# Changing a minibinder against MESH1

The target is guanosine-3',5'-bis(diphosphate) 3'-pyrophosphohydrolase MESH1.

Target sequence: MDSDAALLLEAADFAAFKHRDQRRKDTNSTPYINHPIGVARILSHEGGVTDIKVLQAALLHDTVEDTDTTLEELEAKFGEAVAGIVREVTDDKSLPKQERKRLQVEHAPHCSPQAKLVKLADKLYNLRDLNRCTPVGQLSLV

Starting binder sequence: QEIKEILKFIKIMSEEEEEQAEALYEGTDPEGDEADKKFLRIYTLTSKILKEVEKAFKEYKKQQ

Modelled complex:
Amino acid sequence: MDSDAALLLEAADFAAFKHRDQRRKDTNSTPYINHPIGVARILSHEGGVTDIKVLQAALLHDTVEDTDTTLEELEAKFGEAVAGIVREVTDDKSLPKQERKRLQVEHAPHCSPQAKLVKLADKLYNLRDLNRCTPVGQLSLV
Amino acid sequence: QEIKEILKFIKIMSEEEEEQAEALYEGTDPEGDEADKKFLRIYTLTSKILKEVEKAFKEYKKQQ
């Protein structure tokens, strides 16, 4: 019988392992795992989100996009609901950047409410990261 | 020179994030379920920081 805390730790541990060799762009030595943890924290602490599947999806949301993780692996470990949210928030990196941006805008109104939560929290995190650090993680300017 | 390029990058990125956030809002029902209400909570925070970025960029432009 798994508690919510255990379920969160399971997703965080998986994501930390998958991202273990990754760093945020333009940040000084910040491990990449801080990003998905921060996104989940925005959802729980500022959004009032208690749905464990949404919080797990936030922790896992870049694993398919940025690591060798597959959606099939996520489904097997975390179930269809979590893997489905991650699928909705994962870009097709085979496409040019400009096309990916266009498709994000085109598809955003039609995402599930759960995927919209994760996508918006991701954007809030990134906006705060830009505003707080250097532009794009250079120490910079202040 | 480098300061200008960095501020230009922030402005471009914030405009892209704003456009995508507005697209996410477009399909959200303000009187919907708990997920929609939680979305709107976070959207308010997002809008606030976008306004702060715009204000900062306007201040920088005035000093040029």

All structures and binding outcomes here are computed estimates, and none has been measured.

## F9L and Y43I

In the binder's first helix, F9 grazes target L130; in its second, Y43 rests against target L120. Swap in F9L and Y43I, and predicted binding ends up far weaker. No reliable bound structure emerges. Lost aromatic packing may be responsible, though neither change is isolated, and the starting design stays.

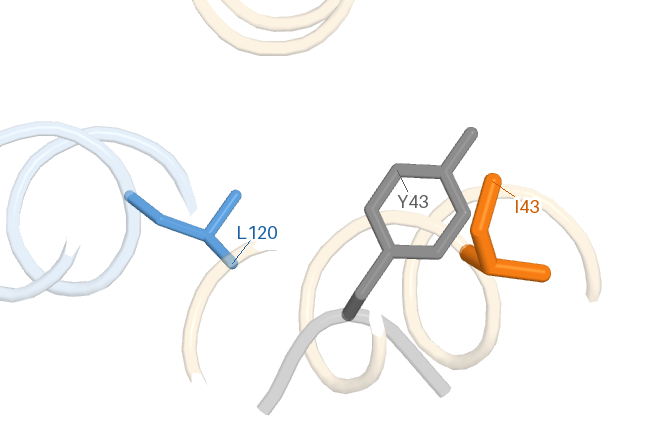
Y43I overlaid on the earlier pose near target L120, with the old side chain gray, the new one orange and the target blue. Only one of the repeated predictions is pictured each time, with dashes for its possible hydrogen bonds; the description keeps to bonds found in a majority of the models.

## E16L

E16, in the binder's first helix, forms a salt bridge with target K101. The E16L complex is predicted to hold together far less tightly than the starting one. Its arrangement is uncertain, plausibly because leucine offers the lysine no polar partner. E16 stays.

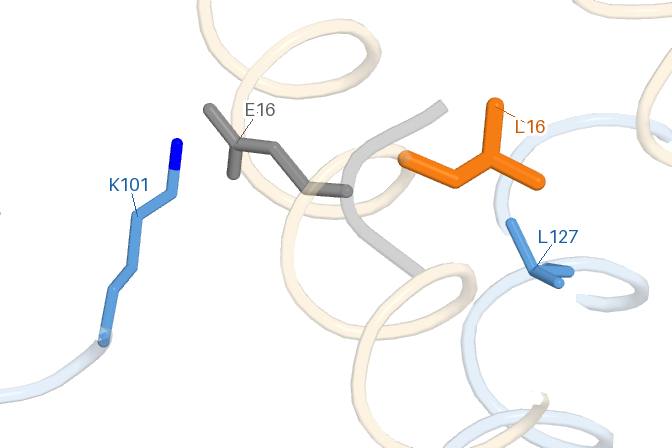
E16L with target K101 and L127.

## L50F

The binder's second-helix L50 lies against target L127. Carrying L50F, the binder is expected to bind about as well as before. Phenylalanine meets the same leucine, so its extra bulk apparently adds little, and the change is not kept.

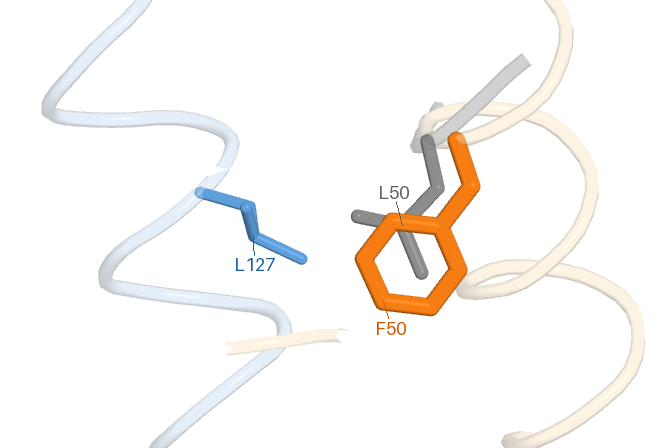
L50F beside target L127.

## A23P

A23, late in the binder's first helix, touches target V105. According to the structural model, A23P greatly decreases binding. The variant cannot be placed reliably and is dropped. Proline lacks the backbone hydrogen needed for helical bonding and probably distorts this turn.

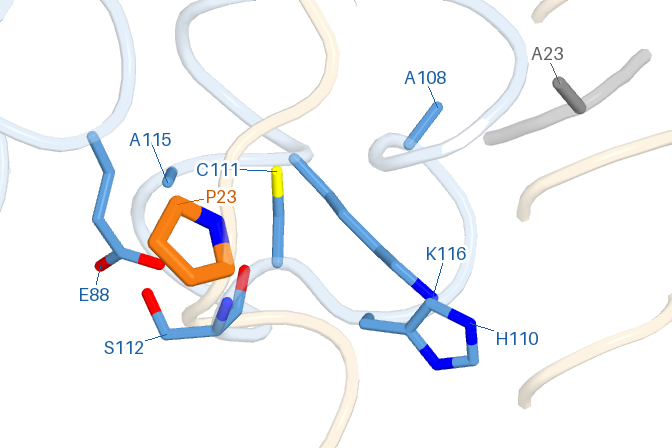
A23P overlaid on the earlier pose near target A108, H110 and K116.

## E17R and D36V

The binder's first-helix E17 forms a salt bridge with target K123 and touches target L127, while its second-helix D36 has no lasting target contact. With both changes swapped in, the binder comes out far weaker in the prediction. No dependable complex emerges, and both are discarded. Arginine may repel K123, although D36V could also contribute.

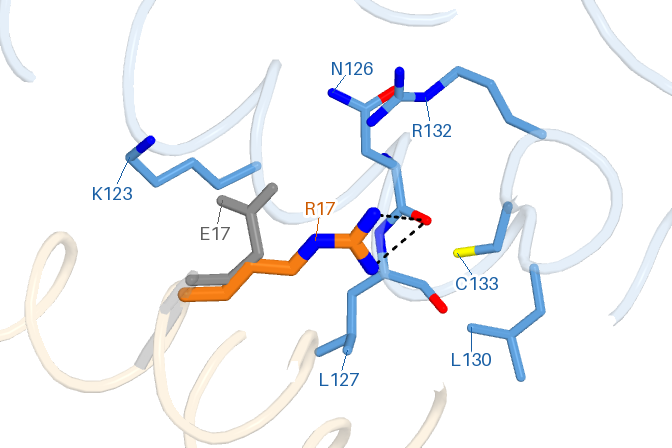
E17R with target K123, N126 and L127.

## L24E and T46I

L24 ends the binder's first helix, nestling among target A108, K116, K119 and L120, with a backbone hydrogen bond to K116. The binder's second-helix T46 also meets L120. The modelled complex with both changes is far less tight than the starting one. Its geometry is unresolved, and neither change is kept. Burying a charge at position 24 is a plausible cause, but T46I is not tested separately.

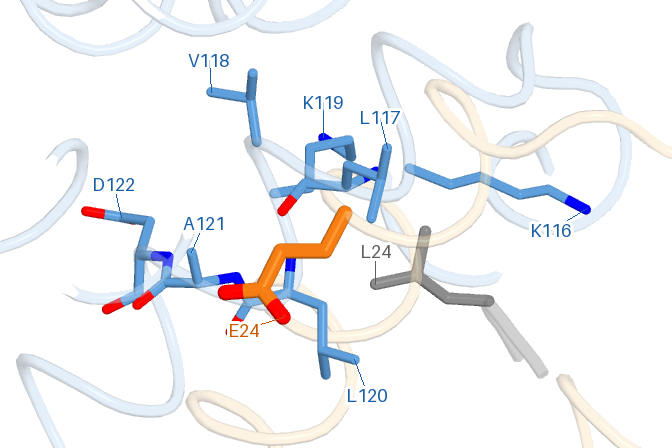
L24E overlaid on the earlier pose near target K116, K119 and L120.

## G27N and I49V

G27, in the binder's loop, makes a backbone hydrogen bond to target K116; second-helix I49 leans on target L127 and R128. Carrying both changes, the binder is predicted to be stronger, and it becomes the best design so far.

N27 hydrogen bonds to the backbone of target P109, while V49 only brushes target L124 and L127. Binder T28 now bonds to target K116, and binder L7 reaches target V136. Better loop anchoring may explain the gain, but the credit belongs to the pair.

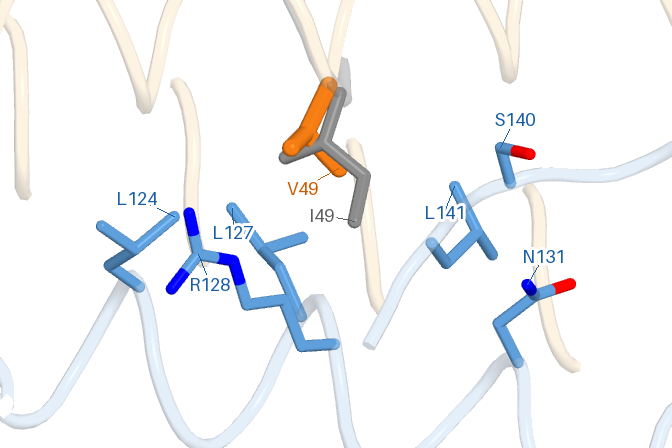
I49V with target L124, L127, R128 and N131.

## L24V

Binder L24 still sits among target A108, K116, K119 and L120. In the model, L24V alone sharply decreases binding. No convincing placement remains, and L24 stays. Being hydrophobic seems insufficient here: valine has less reach than leucine and suits a helix less well.

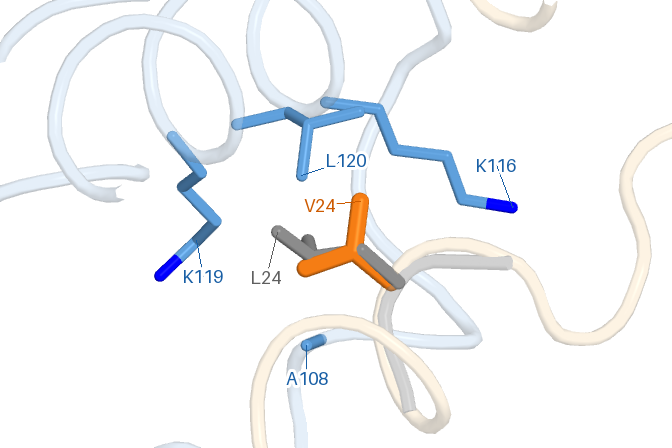
L24V among target A108, K116, K119 and L120.

## M13E

The binder's first-helix M13 contacts target L130. Swap in M13E, and predicted binding ends up much like that of the best design so far. Glutamate still meets L130; binder V49 settles against target L127, while binder L7 leaves target V136. The position seems tolerant, but M13 is retained.

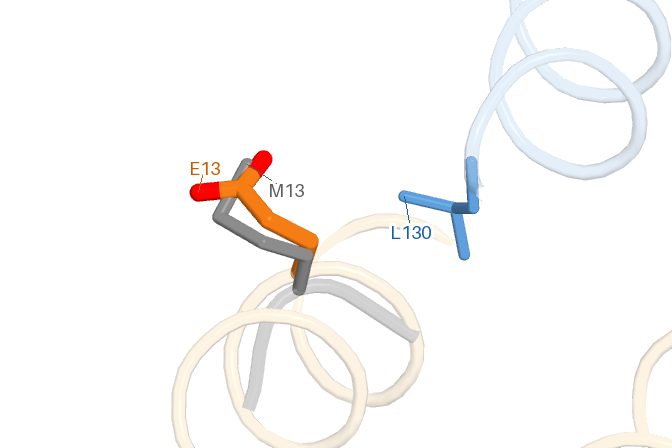
M13E beside target L130.

## E16Q

This step changes binder E16, the salt-bridge partner of target K101. The E16Q complex is computed to be about as tight as that of the best design so far. Glutamine hydrogen bonds to K101, and binder V49 gains contact with target L127. Set beside E16L, this suggests that a polar partner matters more than the charge. The change is not adopted.

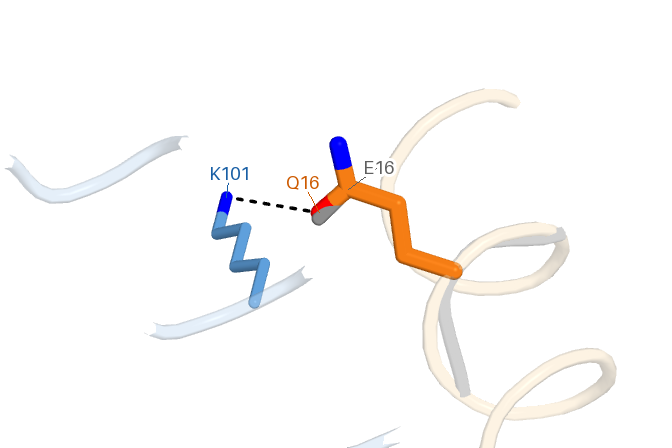
E16Q beside target K101.

## S14A and A23Y

In the binder's first helix, S14 skims target L127 and A23 touches target V105. Carrying both changes, the binder is expected to be far weaker, so neither is kept.

A14 lightly meets target L127 and L130, and Y23 still touches V105. Binder N27 gains contacts, but binder E19 loses V105, and binder L24 loses target L120 and its bond to target K116. The bulky tyrosine may displace this end of the helix, though S14A cannot be excluded.

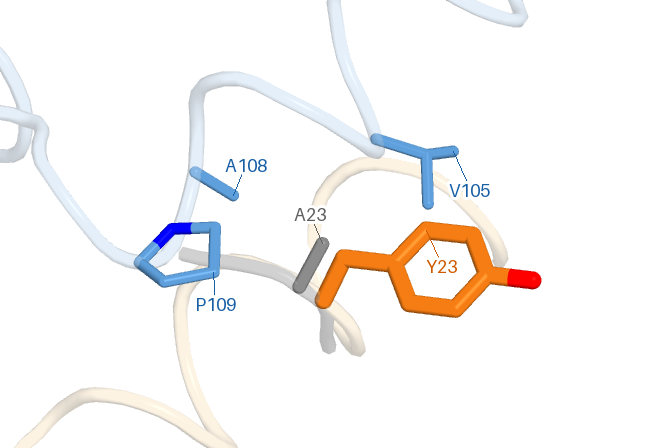
A23Y with target V105, A108 and P109.

## E26D, R41Y and L45Y

The binder's loop residue E26 touches target P109 and makes a backbone hydrogen bond to target K116. In its second helix, R41 bonds to the backbone of target G47, and L45 meets target E46 and L124. The structural model indicates that these changes greatly decrease binding. It yields no trustworthy complex, and all are dropped. Crowding by two tyrosines, or loss of the arginine's bond, could be responsible.

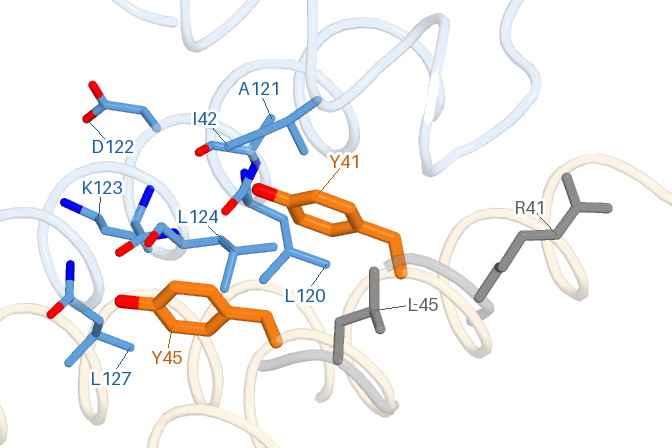
L45Y and R41Y overlaid on the earlier pose near target L120, K123 and L124.

## E17K, E19K and I42T

Binder E17 pairs with target K123, and nearby binder E19 touches target V105. The binder's second-helix I42 fits against target L43, G47 and L120. Swap in all three changes, and expected binding is far weaker. The variant has no well-defined position and is discarded. Repulsion from target lysines and lost hydrophobic packing are both plausible, and this step cannot separate them.

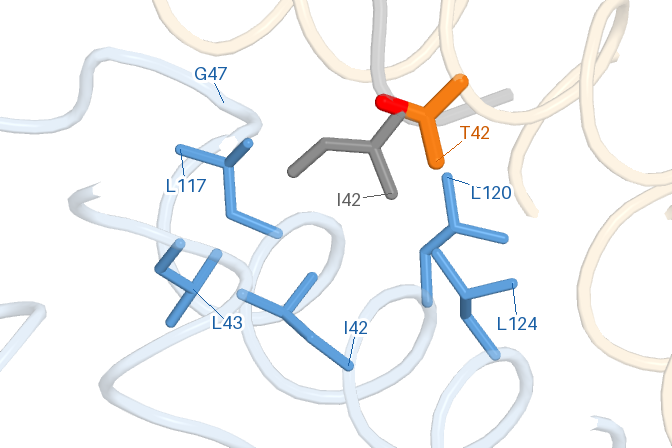
I42T overlaid on the earlier pose near target L43, G47 and L120.

## V53I

V53, in the binder's second helix, only just reaches target L141. The V53I complex is predicted to be tighter, making this variant the best design so far. I53 rests against target N131. Binder L7 moves from target V136 to P135, binder E17 bonds to target N126, and binder V49 meets target L127. The extra carbon probably improves the local fit, with adjustments spreading along both helices.

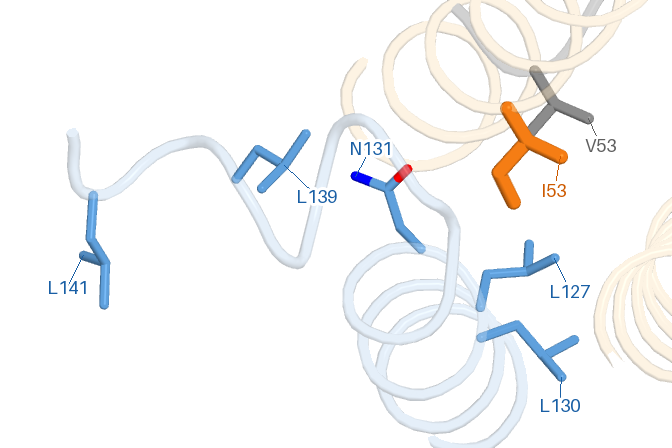
V53I with target L127, L130, N131 and L141.

## A23L, K38Y and L50F

Binder A23 touches target V105. On the binder's second helix, K38 lies along target G47, G48 and V49, and L50 meets target L127. With these changes, the binder is expected to be far weaker than the best design so far, and none is kept.

The binder shifts: L23 retains V105, but Y38 loses G47 and F50 has no stable contact. Binder E16 and E19 lose target K101 and V105, respectively. Since L50F alone was roughly neutral earlier, added bulk at 23 or 38 is the likelier cause.

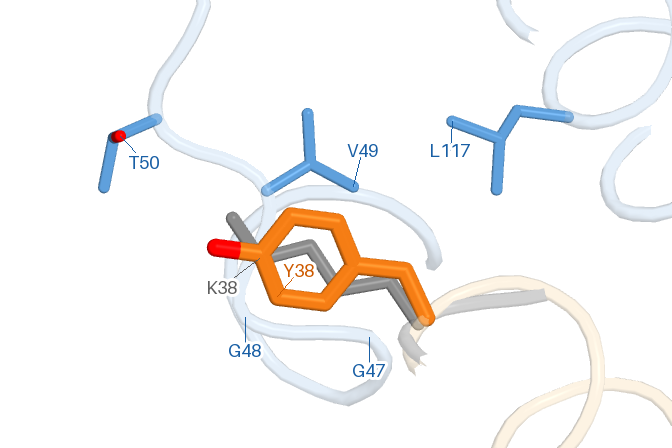
K38Y with target G47, G48 and V49.

## E17H, E26I and A35Y

Binder E17 contacts target K123, N126 and L127, and binder E26 contacts target P109 and K116. A35, in the binder's second helix, grazes target P113 and L117. According to the model, the three changes increase binding, and all enter the best design so far.

H17 gives up the salt bridge but lies against N126 and L127, while I26 preserves the loop's contacts. Y35 hydrogen bonds to target D51 and spreads across target P113, Q114 and L117. Filling that patch is an attractive explanation, although no variant isolates it.

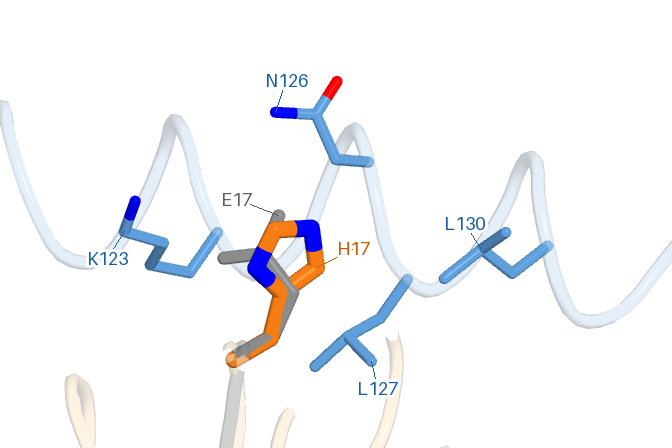
E17H with target K123, N126, L127 and L130.

## L24V, K38I and A56T

Binder L24 occupies its site beside target K116 and L120. On the binder's second helix, K38 meets target G48 and V49, and A56 meets target T134 and V136. Swap in these changes, and modelled binding ends up far weaker, so all are discarded.

V24 loses L120 and the backbone bond to K116. I38 touches target G47, V49 and L117, and T56 keeps only T134. Despite some new packing elsewhere, binder T28 also loses its bond to K116. L24V is the leading suspect, given its earlier result alone.

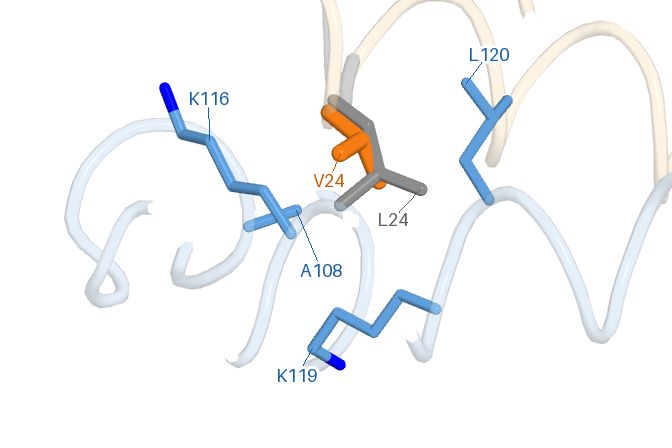
L24V with target A108, K116, K119 and L120.

## The resulting design

The best design overall carries E17H, E26I, G27N, A35Y, I49V and V53I. It is predicted to bind far better than the start, with a confidently modelled interface.

Final sequence: QEIKEILKFIKIMSEEHEEQAEALYINTDPEGDEYDKKFLRIYTLTSKVLKEIEKAFKEYKKQQ

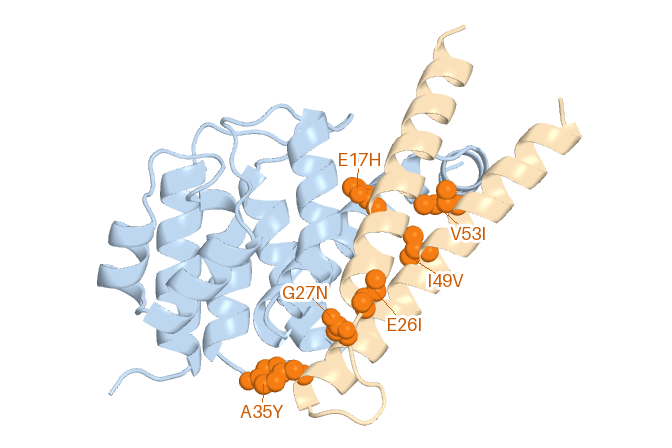
The final complex, with the target pale blue, the binder pale orange and the changed side chains as orange spheres.

## What MESH1 wants from a binder

The predictions favor a largely hydrophobic face against target L120, L124 and L127, supplied by binder L24, F39, I42, Y43, L45, T46, V49 and L50. Within this group, the evidence is clearest for leucine at 24. Around that face, they favor small, helix-friendly alanine at binder position 23, glutamate or glutamine at 16 facing target K101, and isoleucine over valine at 53.

Binder N27 bonding to target P109, Y35 reaching target D51, and H17 beside target N126 are favored too, but only as parts of combinations. Binder positions 13 and 50 each tolerate a different side chain without predicted gain.

The predictions argue against valine at binder position 24, proline at 23 and a nonpolar residue at 16. With less certainty, because the changes come in groups, they also disfavor a charge at 24, bulky residues at 23, and lysine or arginine at 17 beside target K123.